Mutating an antibody against a Helicobacter ribonuclease P protein

The surface this antibody covered ran across a strand, its neighbouring loops and parts of two helices, where lysines and arginines surrounded a few hydrophobic side chains. It belonged to the protein component of ribonuclease P from Helicobacter. All structures and binding outcomes here were computed, and none was measured.

Target sequence: MQSLKTKQDFDFVYKRGKRIYAKSFLIYVLKNQKQETFLGLSVSKKIGIACRRNQIKRRFRAICHLHQNKLQSLSLIIVPKIEILASSFSDLENDFLKCIKFFSKQQDF

Starting antibody variable domains: VH: QVQLQESGPGLVKPSETLSLTCTVSGFSISSDDWHWVRQAPGKGLEWLGVIYYDGKTKYNTPFTSRLTISVDTSKNQFSLKLSSVTAADTAVYYCARDDSFSFDHWGQGTLVTVSS VL: EIVLTQSPDFQSVTPKEKVTITCRASQSLEPGLHWYQQKPDQSPKLLIKHISFLASGIPSRFSGSGSGTDFTLTINSLEAEDAATYYCQQSDSYPWTFGQGTKLEIK

Residues are numbered sequentially along each chain, not by an antibody scheme. In the starting model, heavy-chain Phe101 lay against target Lys18, Ile20, Phe102 and Gln106, while light-chain Lys49, His50 and Phe53 gathered around target Tyr21. Heavy-chain Asp33 and Asp99 formed salt bridges with target Lys18 and Arg19, as did light-chain Glu30 and Asp92 with target Lys98 and Lys105. Each round began from the current lead, initially this design.

Round 1 changed light-chain phenylalanine 53 to tryptophan and light-chain aspartate 92 to leucine, for a large predicted loss. The variant could not be placed reliably on the target. Leucine could not have kept the salt bridge to target Lys105, and tryptophan may have crowded target Tyr21.

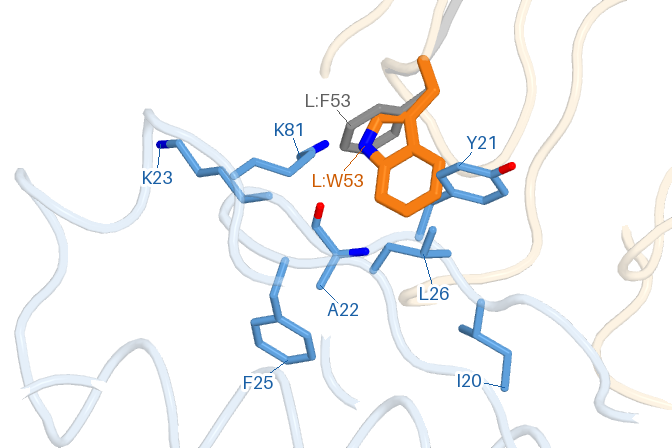
Light-chain phenylalanine 53 (gray) to tryptophan (orange), overlaid on the earlier pose, with target Tyr21, Ala22 and Lys81 in blue. Each close-up shows one of several predicted models, with close polar atoms joined by dashes; the discussion ignores those that don't recur across predictions.

In round 2, heavy-chain serine 100 became glutamine and light-chain phenylalanine 53 became tyrosine. The modelled interface deteriorated sharply, leaving no dependable pose. The serine had hydrogen-bonded to the backbone of target Arg19, a close approach that perhaps left little room for glutamine.

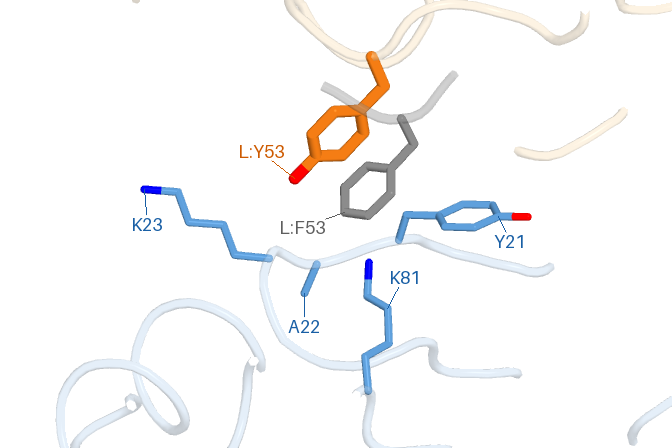
Light-chain phenylalanine 53 to tyrosine, near target Tyr21, Ala22 and Lys81.

Round 3 paired heavy-chain tyrosine 52 to methionine with light-chain proline 31 to leucine and gave a predicted loss. Neither heavy-chain residue touched the target consistently. The leucine kept target Phe102 but traded Ile20 for Lys98 and Cys99, and light-chain Glu30 switched its salt bridge to target Lys101. The longer side chain may have nudged its loop along the helix.

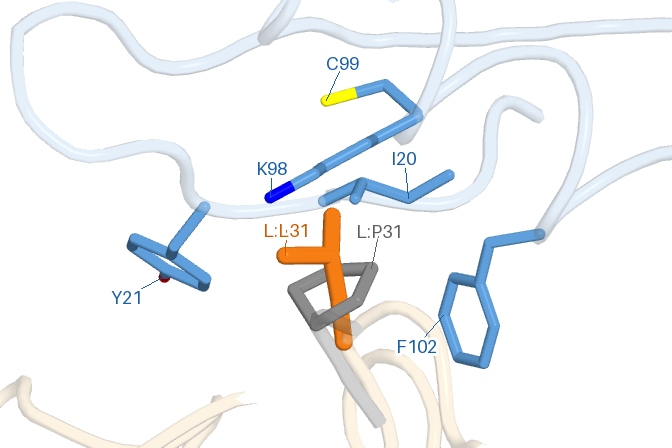
Light-chain proline 31 to leucine, with target Ile20, Lys98, Cys99 and Phe102.

Round 4 took heavy-chain serine 31 to aspartate and light-chain proline 31 to valine. The modelled interface improved, making this the current lead. Unlike the serine, the aspartate grazed target Lys15 and Arg16, whose charges complemented its own. The compact valine rested on target Phe102, and light-chain His50 gained a hydrogen bond to the backbone of target Tyr21. Light-chain Glu30 again switched to target Lys101, so that shift alone could not explain the gain. Either mutation might have been responsible.

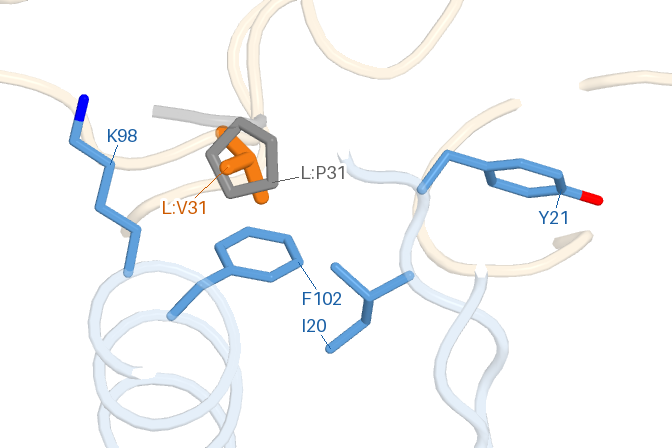
Light-chain proline 31 to valine, beside target Ile20 and Phe102.

Heavy-chain aspartate 31 to glutamate and light-chain glutamate 30 to glycine brought a large predicted loss in round 5. No trustworthy pose emerged. Glycine removed a side chain that had paired with target Lys101 and leaned on Phe102, plausibly the costlier change.

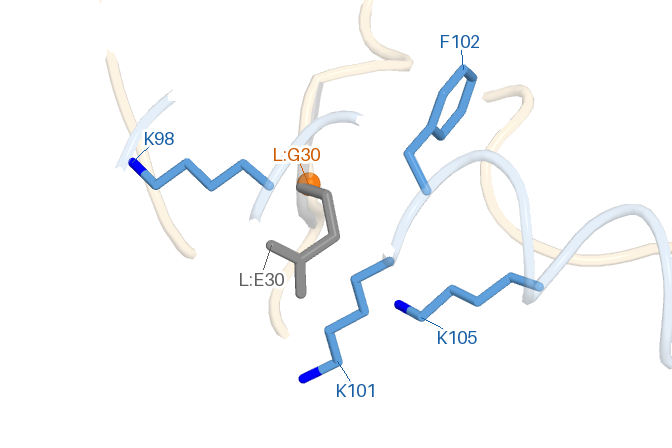
Light-chain glutamate 30 to glycine, overlaid on the earlier pose near target Lys101 and Phe102.

Round 6 changed both heavy-chain phenylalanine 101 and light-chain phenylalanine 53 to tyrosine, and the modelled interface held about level. Heavy-chain Tyr101 kept the same neighbours. Light-chain Tyr53 added hydrogen bonds to target Lys81 and the Ala22 backbone, which perhaps only repaid the cost of displacing water. Neither mutation was kept.

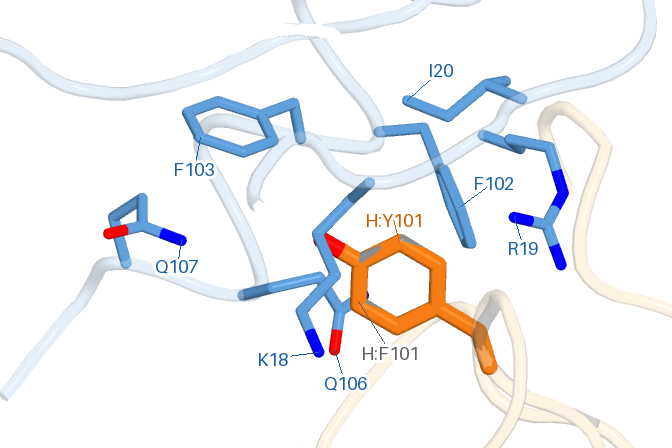
Heavy-chain phenylalanine 101 to tyrosine, among target Lys18, Ile20, Phe102 and Gln106.

In round 7, heavy-chain aspartate 31 to serine and heavy-chain aspartate 99 to glutamate produced a predicted loss. The glutamate preserved the salt bridge to target Arg19, but the serine lost touch with target Lys15 and Arg16. Light-chain His50 also lost its hydrogen bond, and heavy-chain Tyr52 a contact with target Phe109. Giving up a negative charge near that basic helix was a likely contributor.

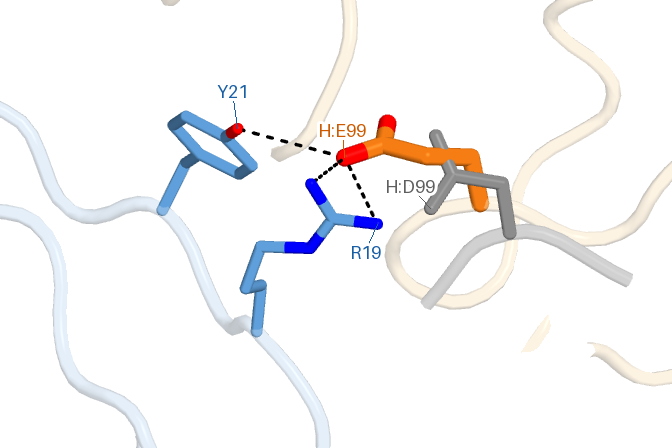
Heavy-chain aspartate 99 to glutamate, with target Arg19 and Tyr21.

Round 8 turned heavy-chain serine 100 and light-chain glycine 32 to tryptophan, and the modelled interface deteriorated severely. These small residues had sat by target Arg19 and Phe102, respectively. Bulky rings probably did not fit, though the resulting pose was too uncertain to show it.

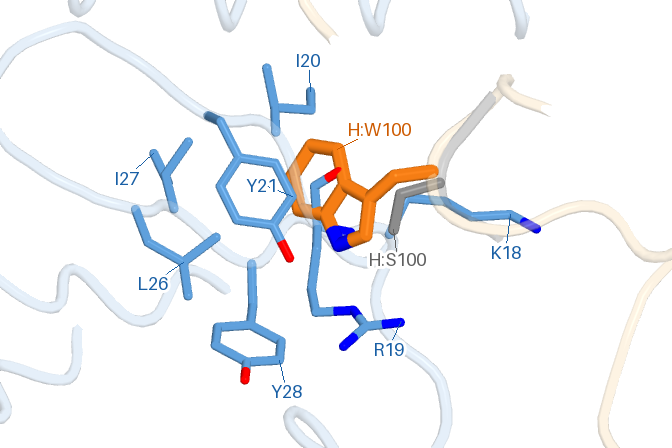
Heavy-chain serine 100 to tryptophan, overlaid on the earlier pose near target Arg19, Ile20 and Tyr21.

Light-chain lysine 49 to tryptophan and light-chain serine 91 to phenylalanine followed in round 9, with a large predicted loss. The lysine, a framework residue, had lain against target Tyr21, and the serine's backbone had hydrogen-bonded to target Gln106. Added bulk may have disturbed either site, but there was no reliable model to inspect.

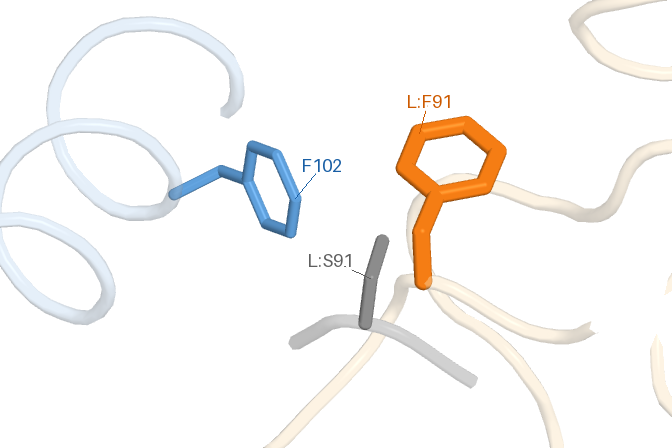
Light-chain serine 91 to phenylalanine, beside target Phe102.

Round 10 changed heavy-chain aspartate 99 to isoleucine and heavy-chain serine 100 to alanine. The result was a predicted gain, and both joined the current lead. The salt bridge and backbone hydrogen bond to target Arg19 disappeared: isoleucine only brushed that residue, while alanine nestled against it and target Tyr21. Elsewhere, the backbone of heavy-chain Ser30 bonded to target Arg16, and heavy-chain Asp31 now formed salt bridges with target Lys15 and Arg16. Snug nonpolar packing and closer ties to this helix may have outweighed the lost bonds.

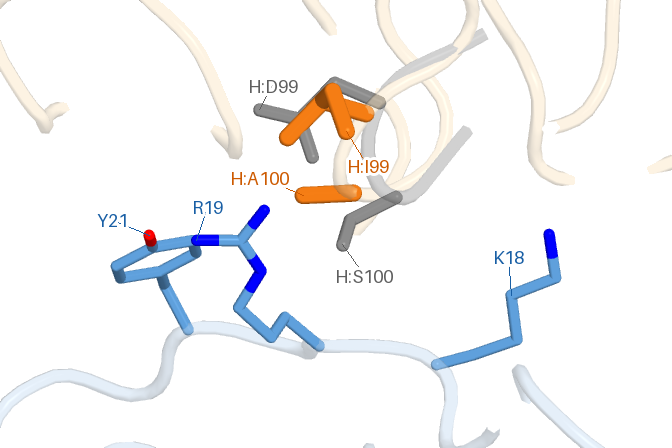
Heavy-chain aspartate 99 to isoleucine and serine 100 to alanine, with target Lys18, Arg19 and Tyr21.

With heavy-chain aspartate 33 to glutamine and light-chain histidine 50 to leucine in round 11, the modelled interface deteriorated greatly. Glutamine reduced the salt bridge with target Lys18 to a hydrogen bond, and heavy-chain Ala100 slipped off target Arg19. Leucine retained target Ile20 and Tyr21 and added Phe102, so the missing charge seemed the likelier cause.

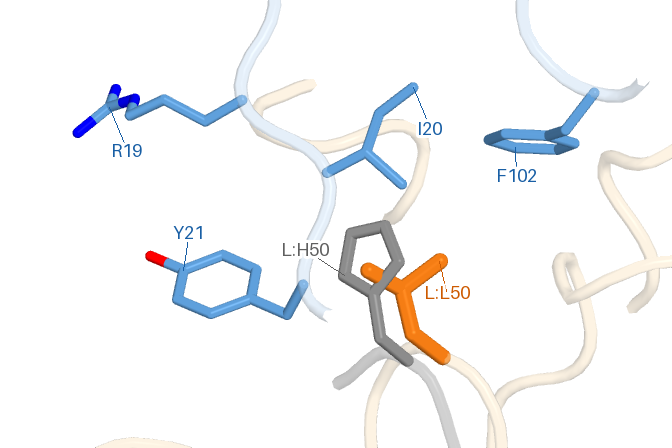
Light-chain histidine 50 to leucine, among target Ile20, Tyr21 and Phe102.

Round 12 took heavy-chain aspartate 31 and heavy-chain alanine 100 both to glutamine, for a large predicted loss. Heavy-chain Gln31 touched target Lys15 but could form no salt bridges, while Gln100 merely skimmed the strand where alanine had sat closely. A new hydrogen bond from heavy-chain Lys58 to the backbone of target Phe109 evidently did not compensate.

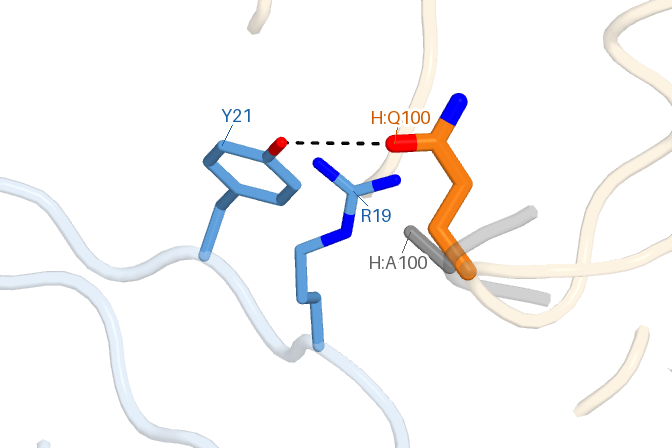
Heavy-chain alanine 100 to glutamine, near target Arg19 and Tyr21.

Round 13 combined heavy-chain aspartate 31 to methionine with heavy-chain phenylalanine 101 to tyrosine. The modelled interface deteriorated steeply. The tyrosine kept the ring's contacts and had appeared tolerable in round 6. That pointed toward the methionine, which offered target Lys15 only packing in place of charge pairing.

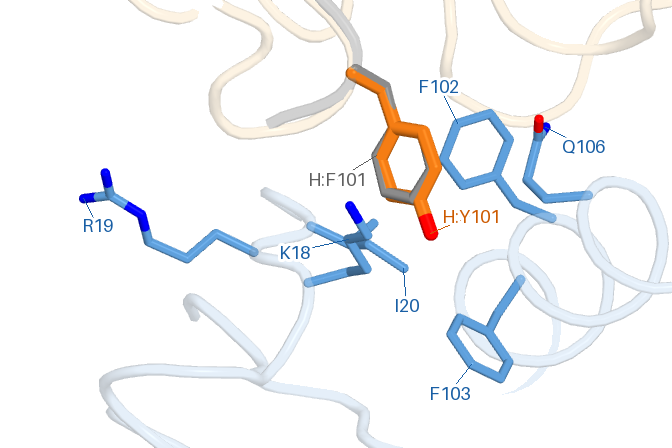
Heavy-chain phenylalanine 101 to tyrosine, with target Lys18, Ile20, Phe102 and Gln106.

In round 14, heavy-chain lysine 58 to methionine and light-chain valine 31 to tryptophan gave a large predicted loss and no credible pose. Methionine could not reproduce the lysine's hydrogen bond to the backbone of target Gln106, and tryptophan was probably too big for valine's place on target Phe102.

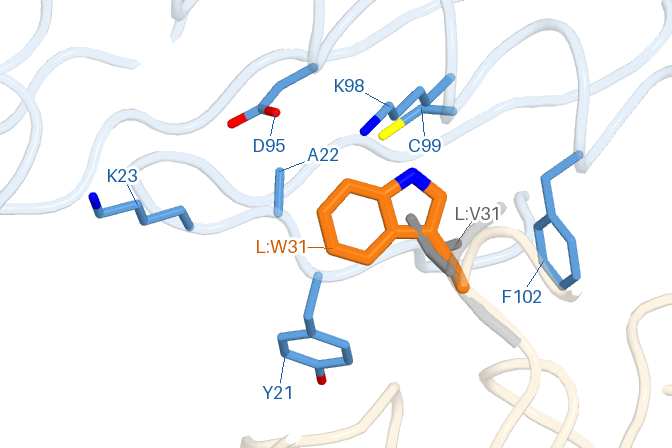
Light-chain valine 31 to tryptophan, near target Lys98, Cys99 and Phe102.

Round 15 changed light-chain glutamate 30 to aspartate and light-chain glycine 32 to asparagine. The modelled interface deteriorated sharply, and the antibody's placement became uncertain. The shorter acid may have fallen short of target Lys101, or asparagine may have lacked room beside target Phe102.

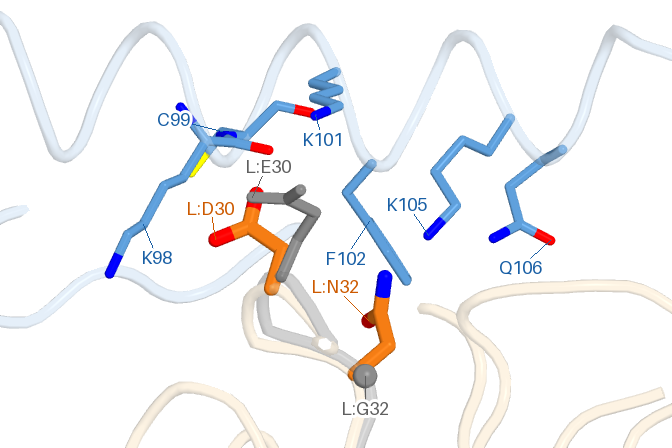
Light-chain glutamate 30 to aspartate and glycine 32 to asparagine, overlaid on the earlier pose near target Lys101 and Phe102.

Heavy-chain lysine 58 to arginine and light-chain phenylalanine 53 to histidine yielded a predicted gain in round 16, and both were kept. Arginine stayed on target Phe109, without the lysine's bond to Gln106. Histidine held a ring against target Tyr21 while adding hydrogen bonds to target Lys81 and the Ala22 backbone. Tyrosine had made those bonds in round 6 with no net benefit, so the contacts did not fully explain the outcome.

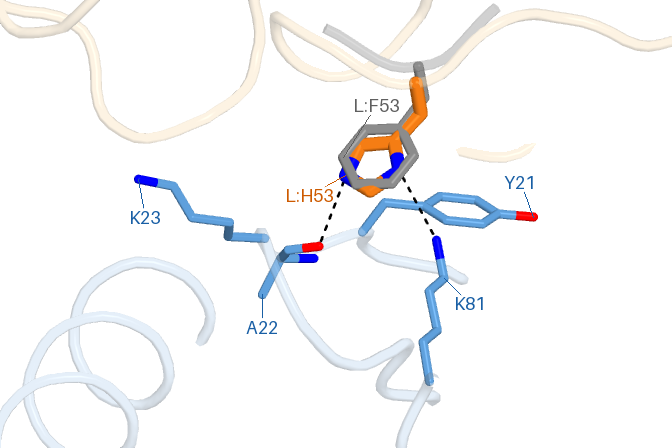
Light-chain phenylalanine 53 to histidine, with target Tyr21, Ala22 and Lys81.

That design was the best overall, a large predicted gain over the start, with a confidently modelled interface. It carried heavy-chain Asp31, Arg58, Ile99 and Ala100, and light-chain Val31 and His53.

Final sequences: VH: QVQLQESGPGLVKPSETLSLTCTVSGFSISDDDWHWVRQAPGKGLEWLGVIYYDGKTRYNTPFTSRLTISVDTSKNQFSLKLSSVTAADTAVYYCARDIAFSFDHWGQGTLVTVSS VL: EIVLTQSPDFQSVTPKEKVTITCRASQSLEVGLHWYQQKPDQSPKLLIKHISHLASGIPSRFSGSGSGTDFTLTINSLEAEDAATYYCQQSDSYPWTFGQGTKLEIK

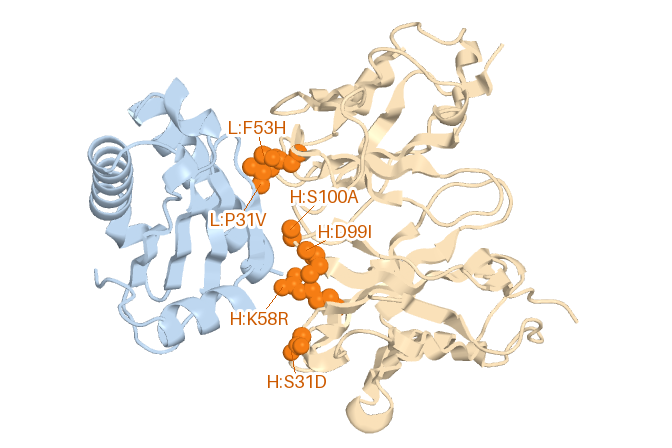
The final complex, with the target pale blue, the antibody pale orange and the mutated side chains as orange spheres.

The predictions favored a binder that covered this target's hydrophobic centre and met its basic rim with acids. At the centre, that meant an aromatic ring at heavy-chain 101 against target Ile20 and Phe102, a compact nonpolar residue at light-chain 31, and light-chain Lys49, His50 and His53 around target Tyr21. A small residue suited heavy-chain 100, and a long basic one at heavy-chain 58 covered target Phe109. At the rim, heavy-chain Asp31 and Asp33 paired with target Lys15 and Lys18, and light-chain Glu30 and Asp92 with target Lys101 and Lys105, whereas the salt bridge to target Arg19 was dispensable. Because mutations came in pairs, each preference remained an inference, but the predictions argued against removing those rim acids or adding bulk at heavy-chain 100 and light-chain 31, 32 and 91.